# Side-chain changes in a minibinder against a Mu transposase C-terminal domain protein

The site on this Mu transposase C-terminal domain-containing protein from Pseudomonas posed a mixed chemical problem: a binder had to cover aliphatic and aromatic side chains on helices while accommodating the charged and polar groups around them. All structures and effects on binding here are computed estimates, presumably reasonable but never measured.

Target sequence: MTIKQAMDEELKKFMPPPPPSLEQVQRLILHKNKTTRTVQHYGIEFEGFQYNSYAFKEVTRDFLQQQVTILFNPAECAAIYAVDPRSGELIKLDCKMRDVPNVSFEVIKEIRKQYERDPQTMTGHDYHRVYASLLIKWTTDSTRRRSKISDHNRAGQKKSS

Starting binder, 68 residues: SNRRFRIMAEILLHLAEYHGFPPAVIERVRRMVRAFYADDDDESEDERRRRRAELRELARRVLRAIRQ

Computed backbone of the complex, before any changes:
């Protein structure tokens, strides 16, 4: 062991680790959010969206109707990640809805409760329209609507009183 | 509930980004989103009330600007 090697080893002991990069933070989030889904002809269905990418084409062909592990960021609905069953590498799958707003899955679920028509007919533009309407409604009605007792958010948006 | 305000903050952030609002406005809303997702156990009632009022005011200003 050279003097330089000995000094390098000592310096490593006293150097604080660098703060995690944005990429490292993303990896931690994804590793905490795993589930399995069945490979379909159209890609992967998750939380009411279809996800796919060109890079997933071979997995769709070779693993059709089999389970695949997916990773997701609960705060970002525009993409999920599939674990390639052969290589173990992550494949990014983009949401197939054009102009999907990249918000949390929680927000998407709430928007769908407010949209009384078939959610499968919604476009990204429909989501933006509902967004503005919901924001207006929730910023204006908090105290005036307190006498209406409704624990069901869908009914609360369309008040009977 | 705090859930509704978290959702409001996310929607506001997305609308501000989608409509190309100034970076200072977007960053202010982004900080609000982070604050609403922070540990609620450490937040006082007064802090919660002020944050909710700020969110409502920002939302009104953004919505007004979008209509113009």
């Amino acid at each position: 062991m050279t003097i330089k090697q000995a000094m390098d080893e000592e310096l490593k002991k006293f150097m604080p680790p660098p703060p995690p990069s944005l990429e490292q933070v993303q990896r931690l989030i994804l590793h905490k959010n795993k589930t399995t889904r069945t490979v379909q002809h159209y890609g992967i269905e998750f939380e009411g969206f279809q996800y796919n990418s060109y890079a997933f084409k071979e997995v769709t062909r070779d693993f059709l109707q089999q389970q695949v592990t997916i990773l997701f960021n609960p705060a970002e609905c525009a993409a999920i990640y599939a674990v390639d069953p052969r290589s173990g590498e992550l494949i990014k799958l983009d949401c197939k809805m054009r102009d999907v707003p990249n918000v949390s899955f929680e927000v998407i679920k709430e928007i769908r409760k407010q949209y009384e028509r078939d959610p499968q007919t919604m476009t990204g533009h429909d989501y933006h329209r509902v967004y503005a309407s919901l924001l207006i409604k929730w910023t204006t009605d908090s105290t005036r609507r307190r006498s209406k007792i409704s624990d069901h958010n869908r009914a609360g948006q369309k008040k009977s009183s | 509930s705090n859930r509704r305000f978290r959702i409001m903050a996310e929607i506001l952030l997305h609308l501000a980004e989608y409509h190309g609002f100034p970076p200072a406005v977007i960053e202010r809303v982004r900080r609000m989103v982070r604050a609403f997702y922070a540990d609620d156990d450490d937040e006082s009632e007064d802090e919660r009330r002020r944050r909710r009022a700020e969110l409502r005011e920002l939302a009104r200003r953004v919505l007004r600007a979008i209509r113009q």

At the start, binder helix 1 laid I7, M8, I11, L12 and L15 across target V107, Y131, L135 and W138. Binder R3 and R6 formed salt bridges with target glutamates, while A59 and L63 in helix 3 reached target L135.

## E10Q

Here E10Q raised predicted binding by a large margin. Like the glutamate, the glutamine in helix 1 hydrogen-bonded to target S104, including its backbone, and rested against V107. These unchanged contacts did not explain the gain, though removing a negative charge near target E106 may have helped. This mutant became the working design.

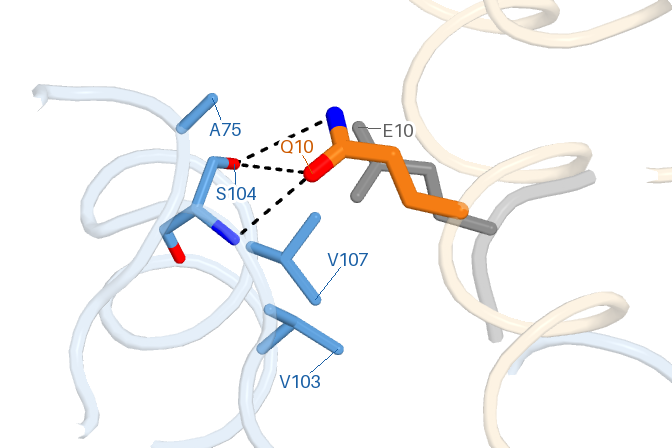
E10Q, with the old side chain gray, the new one orange, and target A75, V103, S104 and V107 blue. Each close-up shows one of several predicted models, with close polar atoms joined by dashes; a bond that most other predictions lack is treated as absent in the text.

## F5V

The thing to know about F5V is that it weakened the modelled interaction. Neither side chain touched the target steadily from this helix 1 position, yet the pose shifted: binder R4 and I7 left target W138, and binder L55 met it. The phenylalanine may have supported the binder's own structure. The change was dropped.

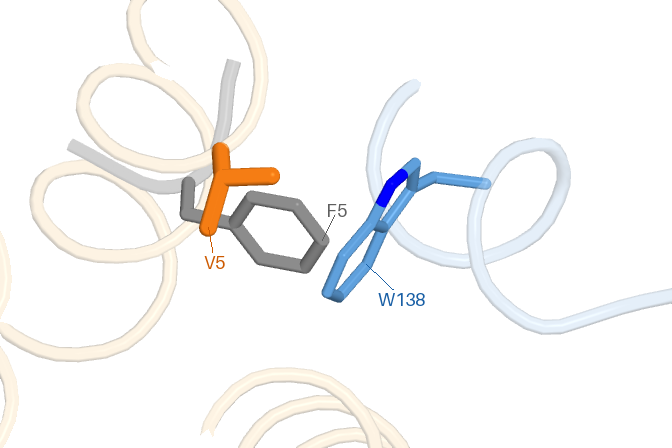
F5V, shown with target W138.

## R3Q, I7L, L12Q and L63K

The binder with R3Q, I7L, L12Q and L63K was predicted to fall far short of the working design, and could not be placed reliably. Binder R3 had paired with target E106 and E110, I7 had reached W138, and L12 and L63 had covered L135. Lost salt bridges and lost nonpolar cover were both plausible causes.

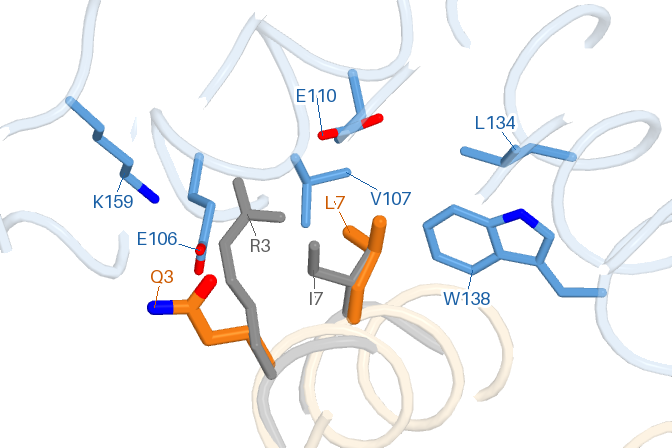
R3Q and I7L laid onto the earlier pose, near target E106, V107, E110 and W138.

## L63P

When L63P was applied, computed binding went down sharply, leaving no trustworthy arrangement of the complex. The leucine had lain against target L135 and I136. Proline lacks the backbone NH needed for helical hydrogen bonding, so it probably disturbed helix 3.

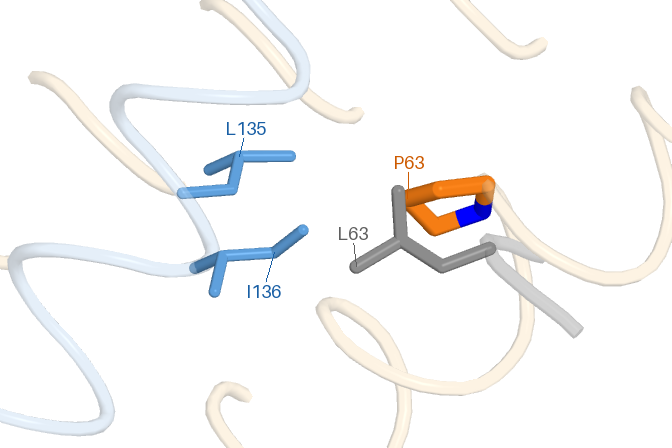
L63P beside target L135 and I136.

## H14F

For H14F, the computed verdict was destabilizing for binding. The histidine in helix 1 had touched target P101, N102, V103 and Y131 and hydrogen-bonded to the N102 backbone. Phenylalanine kept most of that packing and reached target H128, but lost N102. The loop seemed to favor a ring able to hydrogen-bond, and H14 stayed.

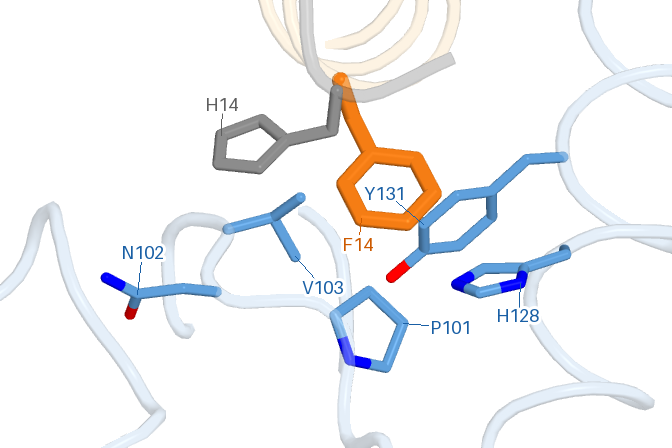
H14F among target P101, N102, V103, H128 and Y131.

## R4M, R6I, A59R and L63S

Here R4M, R6I, A59R and L63S greatly lowered predicted binding, and the binder's placement became uncertain. Binder R4 had leaned on target W138 and L63 on L135 and I136, while binder R6 and A59 had only grazed the surface. A more polar helix 3 may have suited target L135 poorly, but no change was isolated.

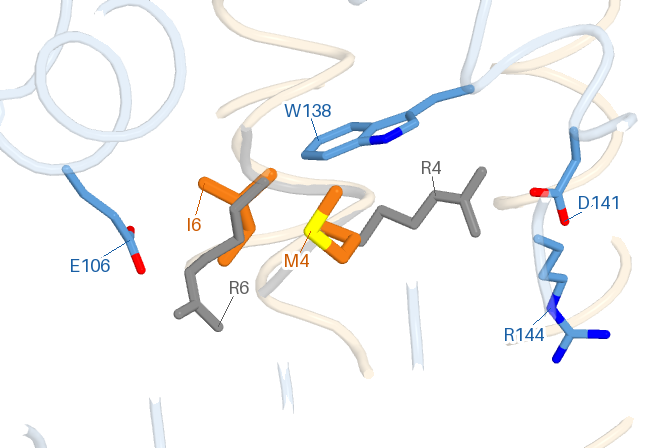
R4M and R6I laid onto the earlier pose, with target E106, W138, D141 and R144.

## L63I

The notable thing about L63I was that it greatly weakened the predicted interaction. Isoleucine met target L135 and I136 just as leucine had, so the contacts offered no explanation. Its branch next to the backbone is less favorable in a helix and might have strained helix 3. Leucine was retained.

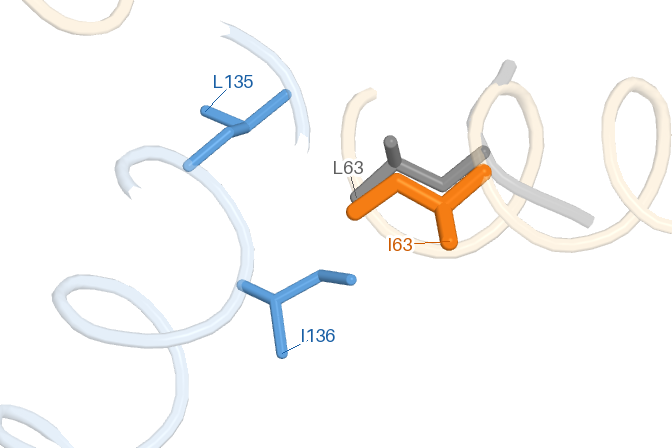
L63I next to target L135 and I136.

## I7V, I11Y, L15H and L63F

The mutant with I7V, I11Y, L15H and L63F badly underperformed the working design in prediction, with no dependable binding position. Binder I11 had nestled among target V107, Y131, L134 and L135, flanked by binder I7 and L15. A bulky tyrosine could have crowded that hydrophobic center, though the other changes may have shared the blame.

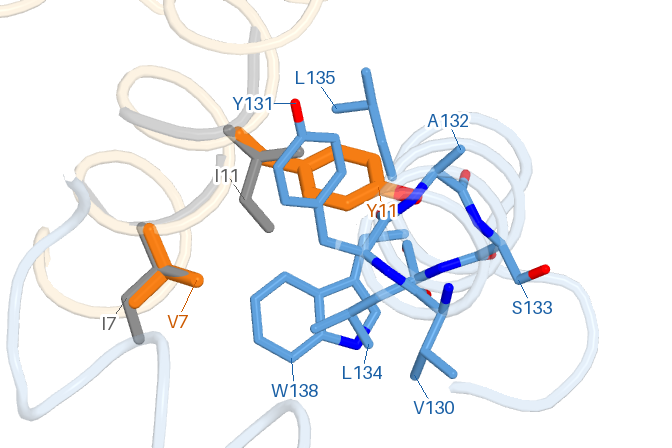
I11Y and I7V laid onto the earlier pose, near target Y131, L134, L135 and W138.

## Y18R

When Y18R was applied, predicted binding went up substantially. The tyrosine in helix 1 had simply rested on target H128; arginine kept that contact and added a hydrogen bond to it. A flexible chain with a donor at its tip apparently suited this polar edge, even though binder L15 eased away from target Y131. Y18R joined E10Q in the working design.

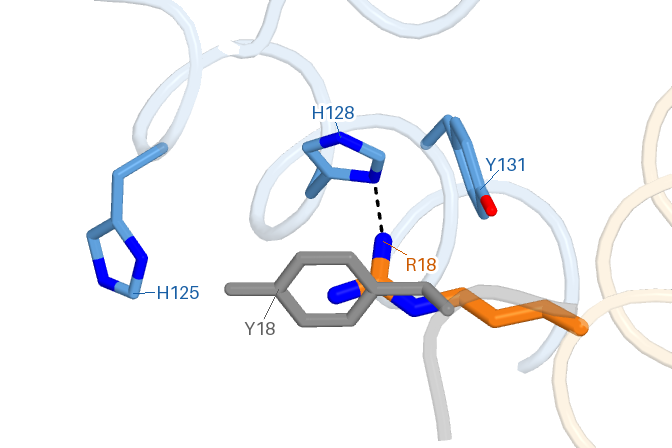
Y18R with target H125, H128 and Y131.

## I7V

The modelled verdict on I7V alone was destabilizing for binding. Valine still reached target E106, V107, E110 and W138 from helix 1, but binder I11 lost target L134 while binder L15 regained target Y131. Being a carbon smaller, valine probably filled the space less snugly, and isoleucine stayed.

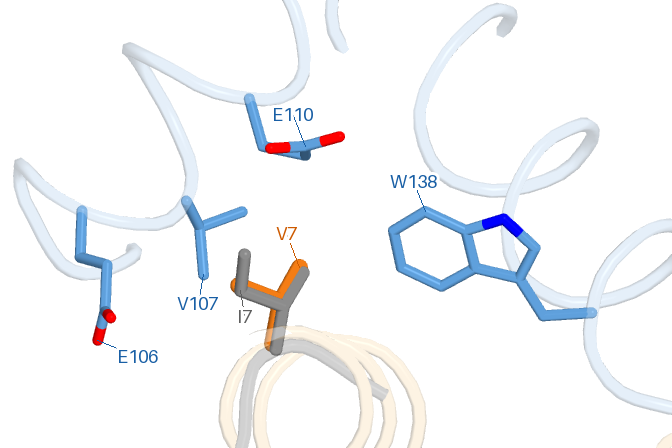
I7V among target E106, V107, E110 and W138.

## R4K, M8L, L63A and R67Y

Here R4K, M8L, L63A and R67Y cut predicted binding severely, and no convincing complex emerged. Binder M8 had stretched across target L135, W138 and T139, with binder R4 also on W138; R67 had only brushed target I136. Branched leucine may have fitted less well than flexible methionine, but that could not be separated from the other changes, including the shortening of L63.

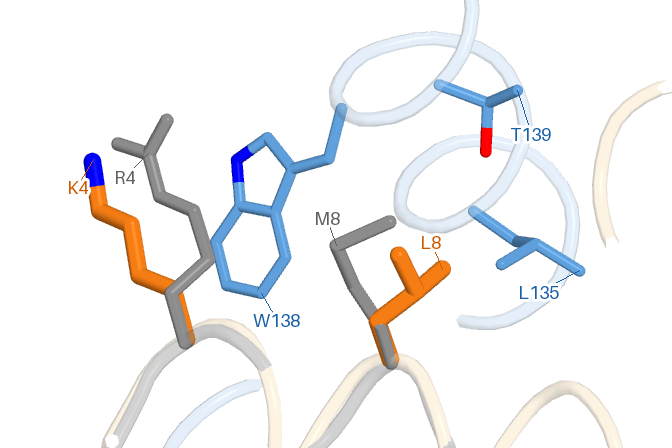
M8L and R4K laid onto the earlier pose, with target L135, W138 and T139.

## L63W

The point about L63W was that it weakened the computed interaction. Tryptophan kept target I136 but exchanged L135 for A132, and binder L15 regained target Y131. The change was dropped, although it cost less than proline or isoleucine had, hinting that bulk here was easier to accommodate than a shape unsuited to helices.

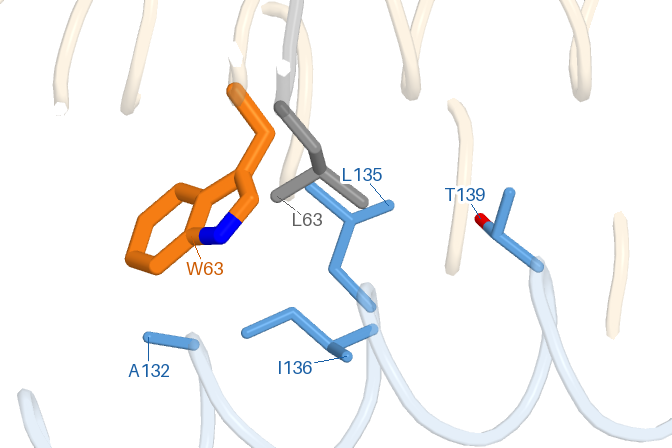
L63W near target A132, L135, I136 and T139.

## R3K, R4E, R6I and L15K

The binder with R3K, R4E, R6I and L15K trailed the working design by a wide predicted margin, its position unresolved. These helix 1 changes removed the arginine paired with target E106, reversed a charge beside W138 and put a charge near Y131 and L135. Any could have hurt, even if binder K3 preserved the salt bridge to target E110.

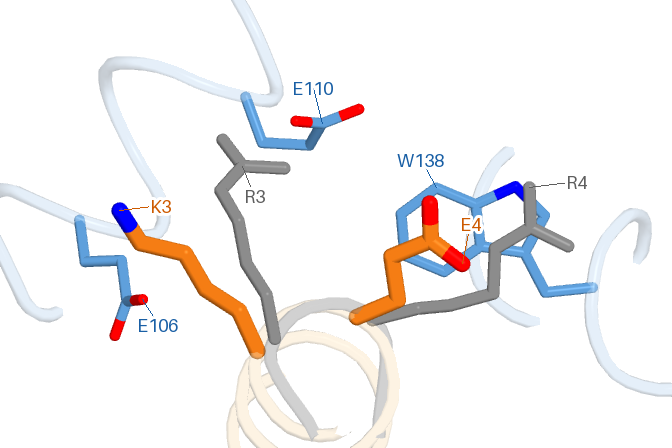
R4E and R3K laid onto the earlier pose, with target E106, E110 and W138.

## A59I

With A59I applied, predicted binding stayed about flat. Isoleucine in helix 3 added target L135 to alanine's contact with T139, and binder L15 regained target Y131. However, binder L63 lost its contacts, and binder R4 and R56 approached the like charges of target R145 and R146. Gains and losses may have cancelled, and the mutant was not adopted.

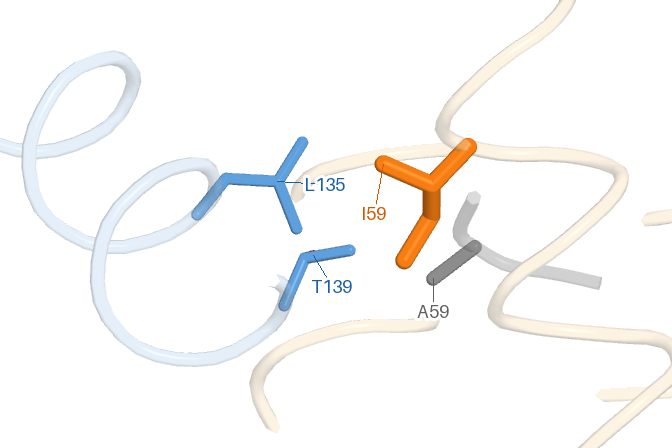
A59I beside target L135 and T139.

## I11L, R18Y, Y37R and R56T

For I11L, R18Y, Y37R and R56T together, the predicted verdict was destabilizing for binding. In a shifted pose, binder L11 missed target V107. Hydrogen bonds from binder positions 18, 37 and 56 to target H128, E106 and S142, respectively, also disappeared. Undoing Y18R probably contributed, given its earlier effect alone. The set was dropped.

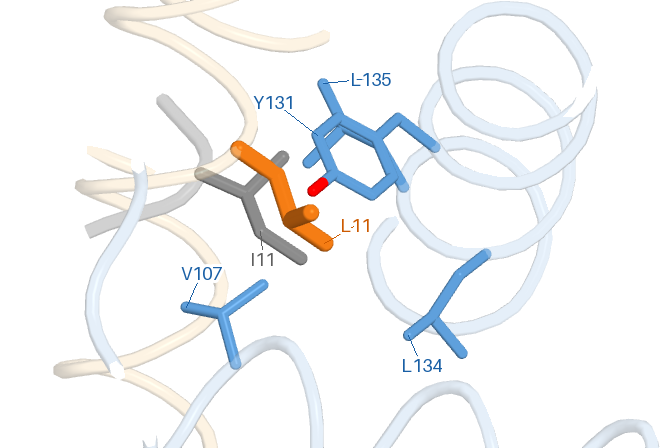
I11L among target V107, Y131, L134 and L135.

## R4Y, L12R, L15I and L63V

Here R4Y, L12R, L15I and L63V lowered modelled binding steeply and left the docking in doubt. Binder L12 and L63 had both covered target L135. Arginine brought charge to that nonpolar surface, and valine repeated the branching of L63I. Either was a plausible liability, though neither was isolated.

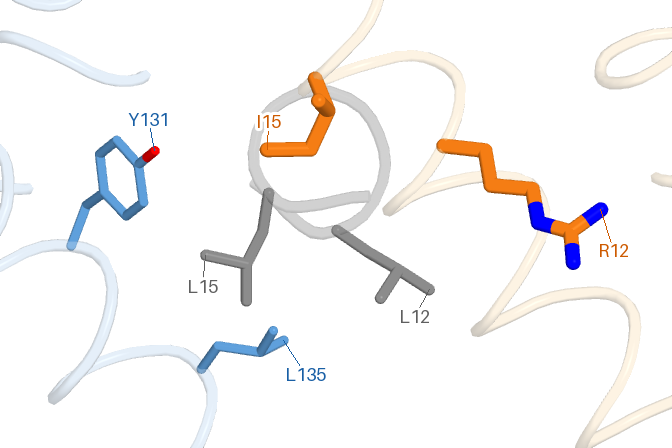
L12R and L15I laid onto the earlier pose, with target Y131 and L135.

## Y37K, A53R, R56I and A59I

The thing to know about Y37K, A53R, R56I and A59I is that together they strengthened the predicted interaction. In helix 2, binder position 37 gave up its hydrogen bond to target E106. In helix 3, position 56 traded a hydrogen bond to target S142 for packing against T139, I59 covered target L135 and T139, and R53 skimmed target R146.

The pose shifted: binder R4 gained a salt bridge to target D141, F5 met target S142, L15 returned to target Y131, and L63 lost its contacts. Since A59I alone had been neutral, the gain presumably needed at least one of the other changes. All were carried forward.

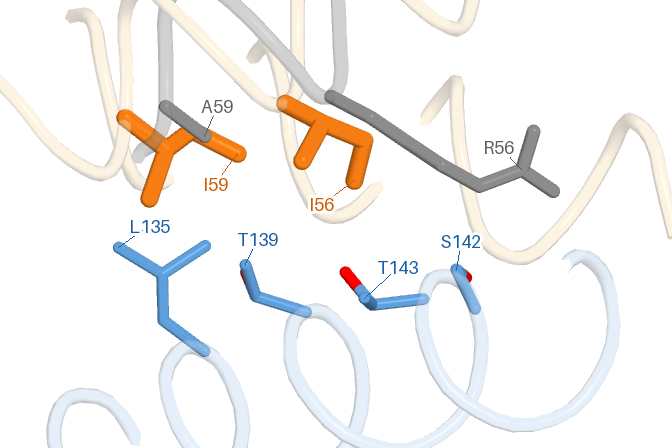
R56I and A59I with target L135, T139, S142 and T143.

## I59F

The binder with I59F was predicted to underperform the working design by a large margin, and no reliable pose was found. Isoleucine had fitted against target L135 and T139. The rigid ring was probably too large for a space that accepted alanine or isoleucine, so I59 stayed.

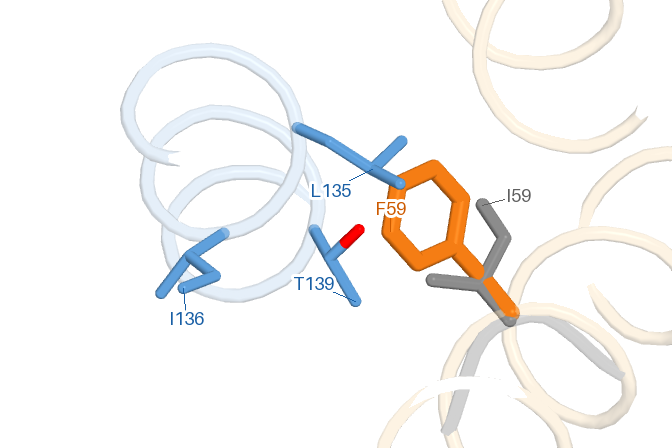
I59F laid onto the earlier pose, beside target L135, I136 and T139.

## The final design

The best design carried E10Q, Y18R, Y37K, A53R, R56I and A59I. It was predicted to bind far better than the start, with a confidently modelled interface.

Final sequence: SNRRFRIMAQILLHLAERHGFPPAVIERVRRMVRAFKADDDDESEDERRRRRRELIELIRRVLRAIRQ

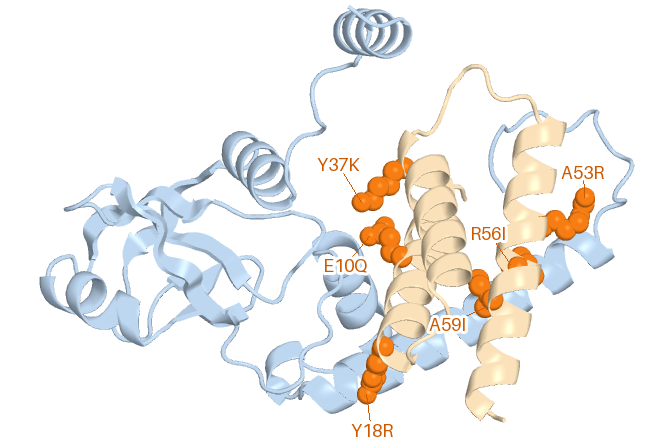
The final complex, with the target pale blue, the binder pale orange and side chains that differ from the start as orange spheres.

## What this target wants from a binder

The predictions favored a nonpolar stripe on binder helix 1, with I7, M8, I11 and L15 covering target V107, Y131, L134, L135 and W138. Beside it they favored hydrogen-bonding side chains: neutral Q10 at target S104, H14 by the target's P101–V103 loop, and R18 at target H128. Binder R3, R4 and R6 paired with target E110, D141 and E106, respectively, though none was changed alone. On helix 3, the favored combination set aliphatic I56 and I59 against target T139, with R60 hydrogen-bonded to target T143.

In the binder, the predictions disfavored glutamate at 10, valine at 5 or 7, and phenylalanine at 14 or 59, along with combinations that put charge at 12 or 15. They also favored keeping L63: every mutant that replaced it fared worse, even though it made no steady target contact in the final complex.